# Substitutions in a nanobody designed against a HicA family toxin

The target is a type II toxin-antitoxin system HicA family toxin from Cyanophyceae.

Target sequence: MAIELNSNQQKIYDAIWDEPITRKLKFSKVDGLLSSICENRISRKGSPNVAFAHHGESWGMHRPHPDKGLKTPYIQQIRLFLIDSGLKEEIEADD

Starting nanobody, numbered sequentially along the chain: QVQLQESGGGLVQAGGSLRLSCAASGNNVSRLMMGWYRQAPGKEREFVAAITSRGNTAYADSVKGRFTISRDNAKNTVYLQMNSLKPEDTAVYYCASLNPLYWGQGTQVTVSS

The predicted pose of the binder on its target:
């Protein structure tokens, strides 16, 4: 099954895979992308935690305040989530 | 709810090795991305390693090639094998689940020169 990204989503997706890992990609951009393509987004009132679930895999973090560029370990975790959830394969599928 | 208990810390000479363990309990803990973090005195807690439910891993640059994260889902246990230890690795090491975020109590690792 393939996922089609629009132009803005594609830019965000590409930035996740920049080498060297970018320090300029904000959580709000990743939140928007993952919200649109994941099966579930989980957020509870009074909690800074936001999580995403897709195909039995999940990942999340505390929403940063202010909305700053994501630190390198979070980009690495997002990449692992995209691989294990199957989202990378679905986004990059040829159809 | 996830509960995490670290063990295996201690004092070791530089160049030595330690293996940390993290016993996890809770619903569906085998599906969680798990990680290790560390905090040295006077410093912020920093990322060390992460492992997915399927076994894919990521490491901080400072530990690549020396540390190995692994998991045994039958035992709900995550491990950190630490080789070629340096005094700079001295810290309290925390096991963490990475969604939802829960921390263990930490285990002290001290590397003497």
């Amino acid at each position: 099954m393939a996922i089609e990204l629009n132009s803005n989503q594609q830019k965000i997706y590409d930035a996740i895979w920049d080498e060297p890992i970018t320090r300029k990609l904000k959580f709000s951009k990743v939140d928007g992308l993952l919200s649109s393509i994941c099966e579930n987004r989980i957020s509870r009132k009074g909690s800074p935690n936001v999580a995403f679930a897709h195909h039995g895999e999940s990942w999340g973090m505390h929403r940063p305040h202010p909305d700053k560029g994501l630190k390198t370990p979070y980009i690495q975790q997002i990449r692992l989530f995209l691989i294990d959830s199957g989202l990378k394969e679905e986004i990059e599928a040829d159809d | 709810q996830v509960q995490l208990q670290e063990s295996g810390g201690g004092l070791v000479q530089a160049g030595g090795s330690l293996r940390l363990s993290c016993a996890a309990s809770g619903n569906n803990v085998s599906r969680l991305m798990m990680g290790w973090y560390r905090q040295a005195p006077g410093k912020e807690r920093e990322f060390v390693a992460a492992i997915t439910s399927r076994g894919n891993t990521a490491y901080a640059d400072s530990v690549k090639g020396r540390f190995t994260i692994s998991r045994d889902n039958a035992k709900n246990t995550v491990y950190l094998q630490m080789n070629s230890l340096k005094p700079e690795d001295t810290a309290v090491y925390y096991c963490a689940s990475l969604n939802p975020l829960y921390w263990g109590q930490g285990t002290q690792v001290t590397v003497s020169s």

All structures and binding effects described here are inferred by computation, not observed in experiments.

## Round 1: S53R

In CDR2, the binder's S53 hydrogen-bonds to target E57. S53R scores below the starting design, which remains the running best. Although arginine could in principle pair with glutamate, no reliable pose emerges, so the cause is unclear.

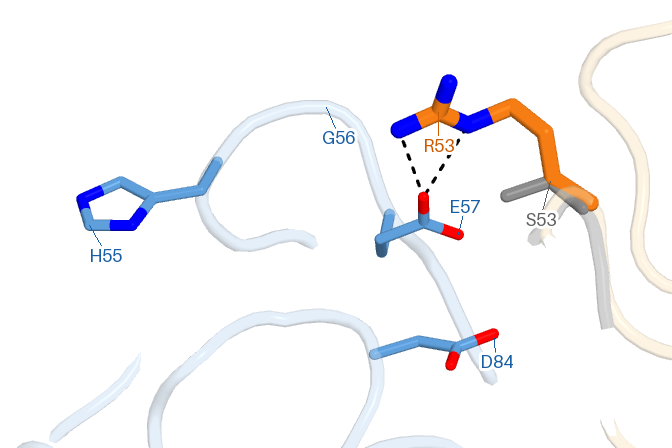
S53R near target H55, G56, E57 and D84, with the old side chain gray, the new one orange and target residues blue. Here and below, any dashes link polar atoms that lie close in one sampled model; the discussion ignores those that don't recur across predictions.

## Round 2: T57I

The binder's T57, also in CDR2, only grazes target L80. With T57I, the design scores far below the running best. Its binding mode is uncertain, and so faint an original contact does not explain the drop.

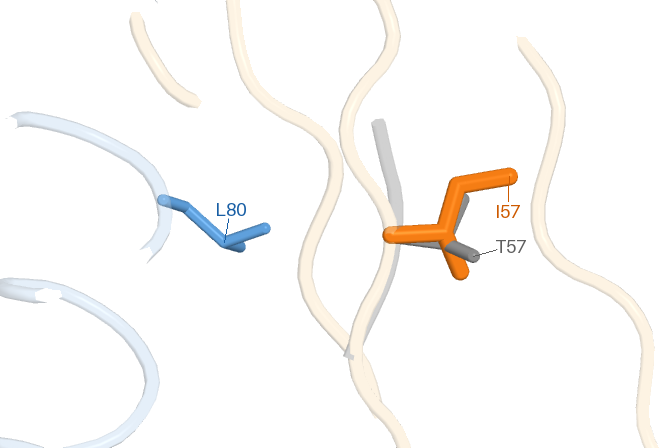
T57I, overlaid on the earlier pose, beside target L80.

## Round 3: L32S+L101N

L32 in CDR1 has no steady target contact, while L101 in CDR3 rests against target H62. L32S+L101N scores above the running best and replaces it.

S32 brushes target S58, and N101 lightly meets target N49, G60, M61 and H62. The backbone of binder R31 gains a hydrogen bond to S58, and binder M33 reaches target L80. Polar side chains may suit these lightly engaged positions, but neither substitution can be credited alone.

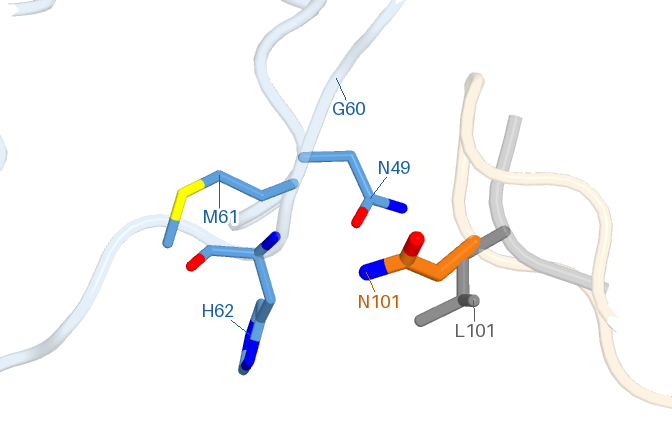
L101N among target N49, G60, M61 and H62.

## Round 4: S53Y

Binder S53 now hydrogen-bonds to target E57 through both backbone and side chain. S53Y scores level with the running best and is not kept. Tyrosine lies against E57 without either bond, and binder R54 loses its backbone bond to target D84. The ring's packing may offset these losses.

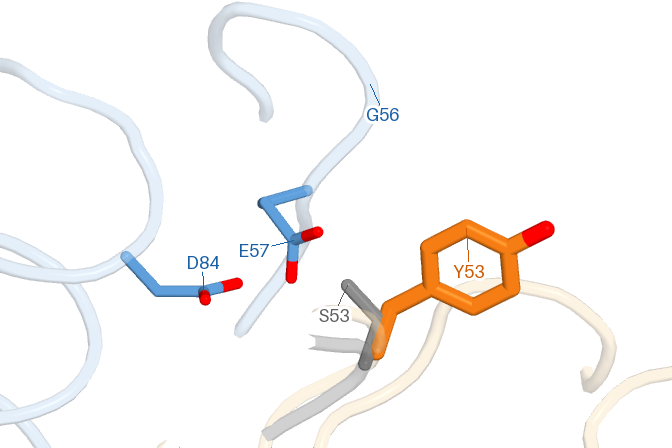
S53Y with target G56, E57 and D84.

## Round 5: L98V

L98 in CDR3 forms a backbone-to-backbone hydrogen bond with target G60 and leans on target Q77. L98V scores far below the running best.

Valine still touches Q77 but loses the G60 bond. Binder R31 also lets go of target S58, and binder M33 of target W59 and F81. A shorter, β-branched side chain may shift the backbone enough to disturb CDR1.

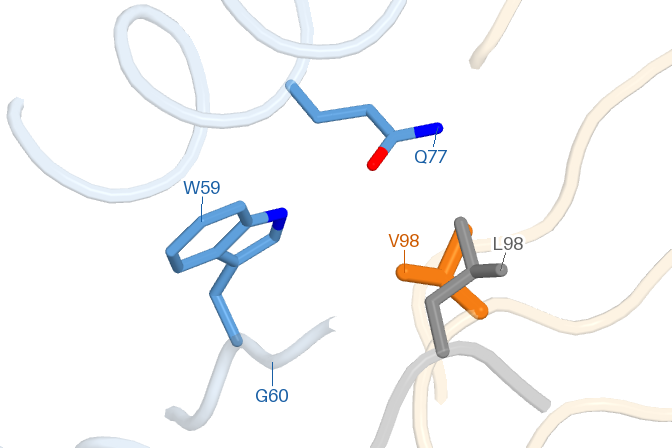
L98V beside target W59, G60 and Q77.

## Round 6: T52Y+N101W

T52 in CDR2 sits against target L80 and D84 and hydrogen-bonds to D84, while binder N101 skims target N49 and G60 to H62. Together, T52Y+N101W score far below the running best. No dependable pose results. Either large ring might crowd the interface, but their effects cannot be separated.

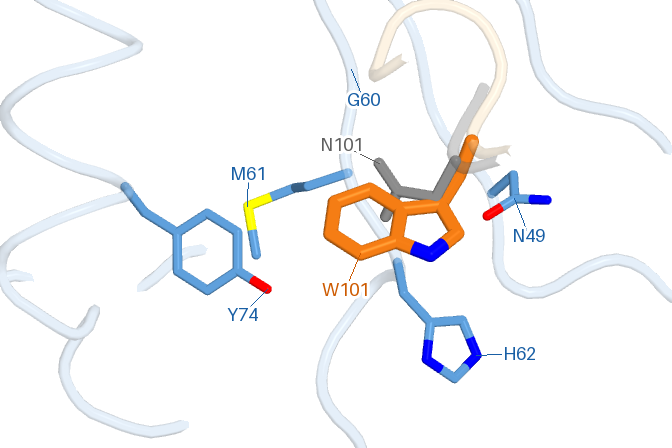
N101W, overlaid on the earlier pose, with target N49, G60, M61, H62 and Y74.

## Round 7: N99F

N99 in CDR3 hydrogen-bonds to target S58 and contacts both S58 and W59. The N99F variant scores below the running best. Phenylalanine packs against target A51 and W59 but cannot make the side-chain bond to S58, and binder R31 loses its own bond there. Added hydrophobic contact apparently does not repay the polar losses.

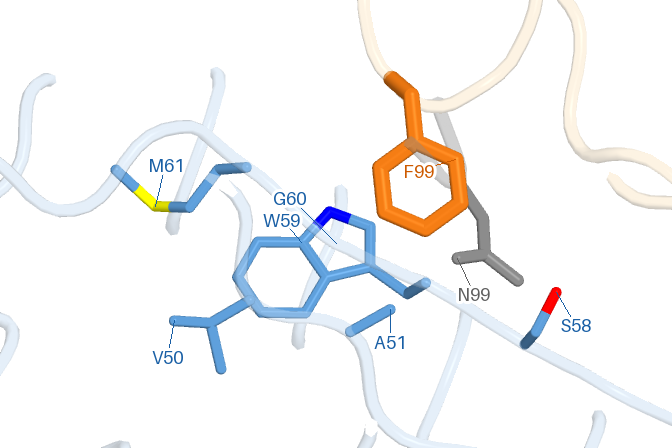
N99F near target A51, S58, W59 and G60.

## Round 8: P100N

P100 in CDR3 rests on target N49. P100N scores far above the running best and is carried forward.

Asparagine itself hardly touches N49, but the backbone of binder N99 now hydrogen-bonds to it, and binder N101 packs against and bonds to target H62. Binder R54 loses its backbone bond to target D84, and binder L98 its contact with target Q77. Removing the rigid proline ring probably lets the neighbouring residues settle onto the target.

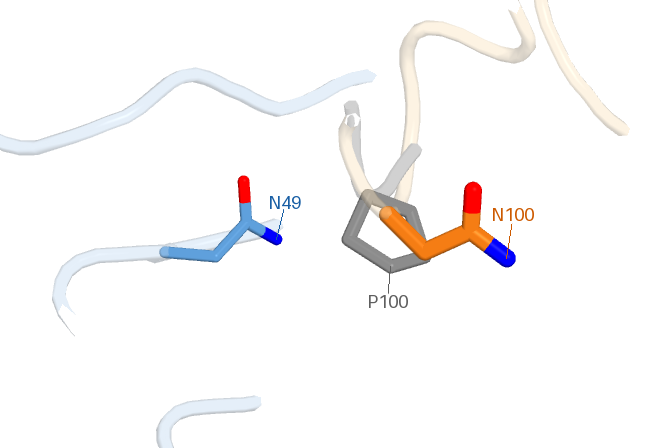
P100N beside target N49.

## Round 9: S53Y

S53Y is tried on the updated design, where serine still makes both bonds to target E57. The variant scores about the same as the running best, which stays in place. Here tyrosine keeps the backbone bond, and the serine side-chain bond appears replaceable.

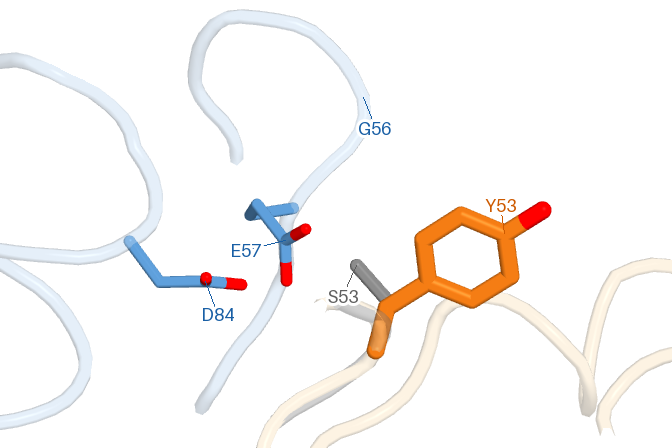
S53Y in the updated design, with target G56, E57 and D84.

## Round 10: T52K

Binder T52 lies against target L80 and offers its hydroxyl to target D84. T52K scores far below the running best, and the complex cannot be modelled with confidence. Lysine complements D84 in charge, but the site probably needs a compact residue, a reading consistent with round 6.

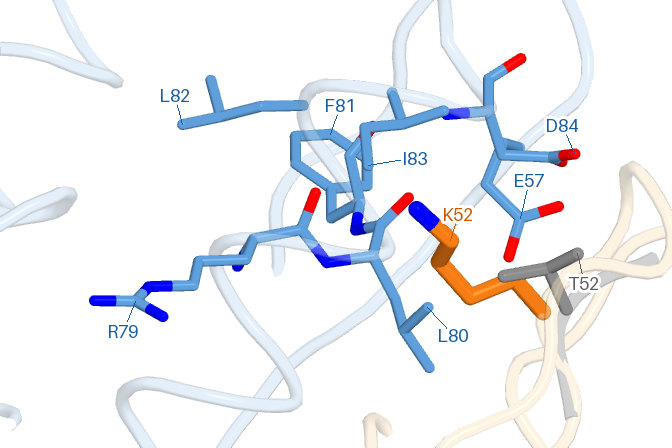
T52K, overlaid on the earlier pose, near target E57, L80, F81 and D84.

## Round 11: M33L

M33 in CDR1 nestles among target W59, Q77, L80 and F81, and its backbone pairs with that of target S58. Changing it by M33L gives a design that scores far below the running best, with no trustworthy pose. Leucine is also hydrophobic, so shape is the likelier cause: flexible, unbranched methionine may fit where a forked side chain cannot.

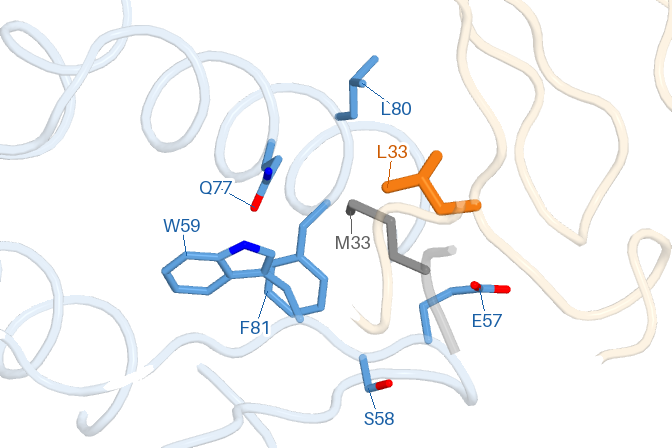
M33L among target S58, W59, Q77, L80 and F81.

## Round 12: L98I

Binder L98 now engages the target through its backbone bond with G60. L98I scores far below the running best. Isoleucine touches target Q77, but the G60 bond disappears, as do the backbone bonds from binder R31 and M33 to target S58. As with valine, branching near the backbone may spoil the alignment.

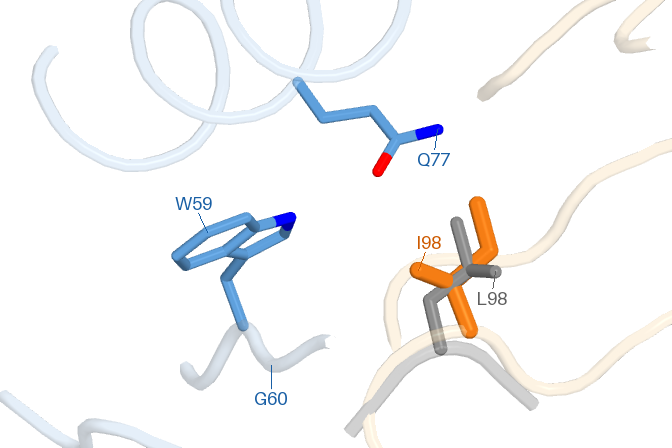
L98I beside target W59, G60 and Q77.

## Round 13: S53G

Binder S53 retains its bonds to target E57. The S53G design scores below the running best. Glycine makes only glancing contact with target E57 and D84. Binder L98 regains target Q77, but binder R31 and M33 lose their bonds to target S58. Unlike serine or tyrosine, glycine may give too little support to hold this region in place.

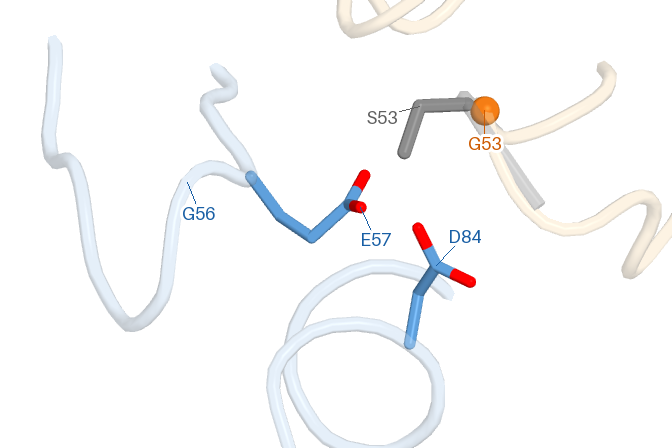
S53G with target G56, E57 and D84.

## Round 14: A58G

A58, at the end of CDR2, presses its methyl group against target L80. A58G scores above the running best and takes its place.

Glycine scarcely reaches L80, but hydrogen bonds appear elsewhere: from the binder's M33 backbone to target E57, from its S53 to the target G56 backbone, and from its R54 backbone to target D84. Losing the methyl may let the loop seat more closely.

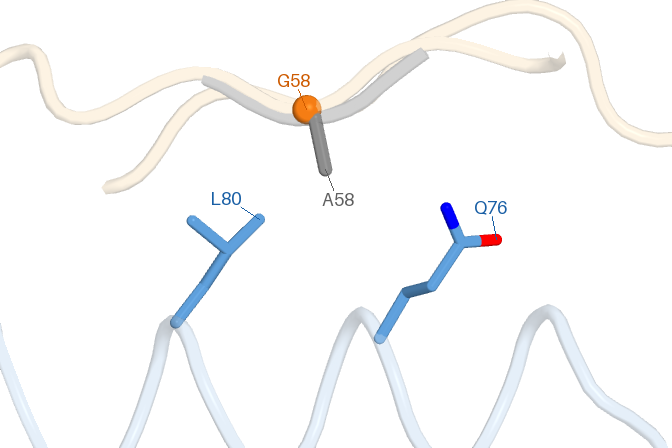
A58G near target Q76 and L80.

## Round 15: R31H

R31 in CDR1 lies against target G56 and bonds through its backbone to target S58. R31H scores above the running best and is adopted. Histidine keeps these contacts and adds a hydrogen bond to the G56 backbone. Its compact ring probably places a polar group where the longer arginine does not.

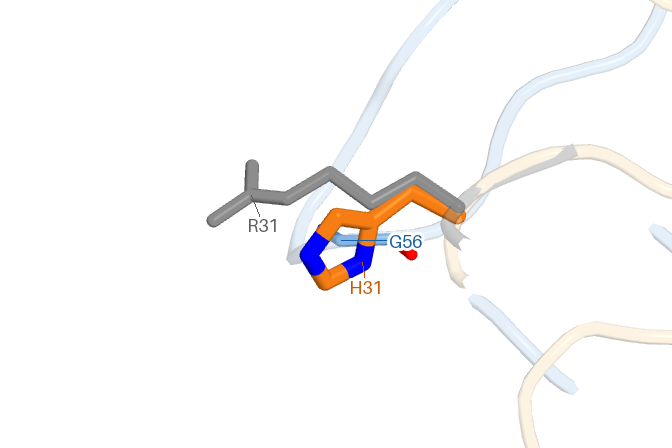
R31H beside target G56.

## Round 16: N100H+N101R

In CDR3, N100 lightly touches target N49, and N101 packs against and bonds to target H62. N100H+N101R scores on a par with the running best and is not retained.

H100 contacts target I42 and bonds to N49. R101 bonds to target Q77 and the G60 backbone while lying against target M61, H62 and Y74. Binder F47 also reaches Q77, and the binder's N99 backbone pairs with G60. These additions bring no predicted advantage, perhaps because burying and ordering larger polar side chains has a cost.

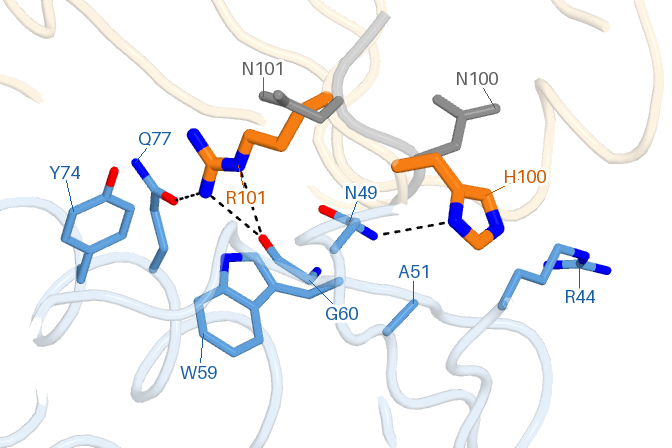
N100H+N101R near target N49, G60, Y74 and Q77.

## Round 17: N56V

N56 in CDR2 donates a hydrogen bond to target D84. With N56V, the design scores far below the running best. Valine contacts target I83 and D84 but offers no side-chain donor, and a nonpolar group against the carboxylate is probably unfavorable.

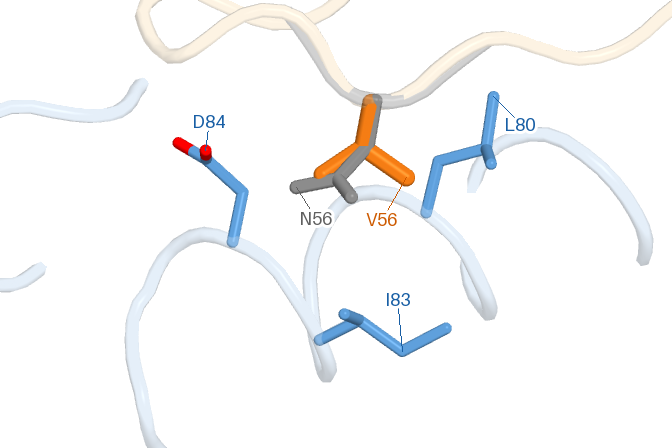
N56V near target L80, I83 and D84.

## Round 18: L98F

Binder L98 still pairs its backbone with target G60. L98F scores far below the running best. Phenylalanine preserves that bond and packs against target W59 and Q77, while binder Y59 loses its backbone bond to target Q76. The ring may tilt the binder, suggesting that side-chain shape matters here even when the G60 bond survives.

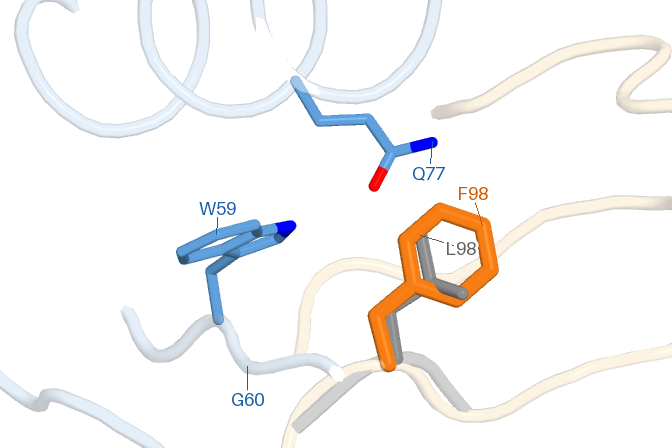
L98F beside target W59, G60 and Q77.

## The final design and what the target wants

The best design overall comes from round 15 and carries R31H+L32S+A58G+P100N+L101N. It scores far above the start, with a confidently predicted interface.

Final sequence: QVQLQESGGGLVQAGGSLRLSCAASGNNVSHSMMGWYRQAPGKEREFVAAITSRGNTGYADSVKGRFTISRDNAKNTVYLQMNSLKPEDTAVYYCASLNNNYWGQGTQVTVSS

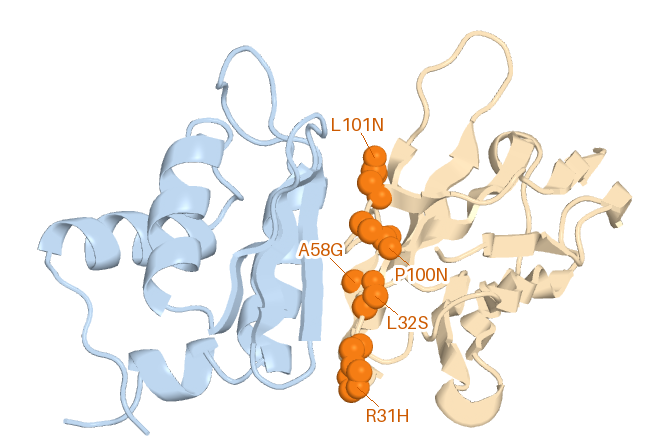
The final complex, with the target pale blue, the binder pale orange and side chains that differ from the start as orange spheres.

The predictions favor a binder that follows the target strand from E57 to H62, pairing the backbones of binder H31 and M33 with target S58 and that of binder L98 with target G60. They favor methionine at binder position 33, against target W59, L80 and F81, and leucine at 98. Polar side chains line this strand: histidine at 31 for target G56, asparagine at 99 for target S58, and a hydrogen-bonding residue at 101 for target H62.

On the target helix, D84 is best served by the compact donors T52 and N56 of the binder, with binder R54 adding a salt bridge. Binder Y37, F47 and Y59 meet target Q77, P73 and Q76, respectively, though they remain untested. Glycine at binder position 58 and a residue other than proline at 100 appear to help their neighbours fit, and position 53 accepts serine or tyrosine.

The predictions disfavor hydrophobic replacements at binder positions 56, 57 and 99, lysine at 52, arginine or glycine at 53, leucine at 33, and β-branched or aromatic residues at 98. Preserving the backbone pairing and the polar contacts around target S58 and D84 appears to matter more than adding bulk.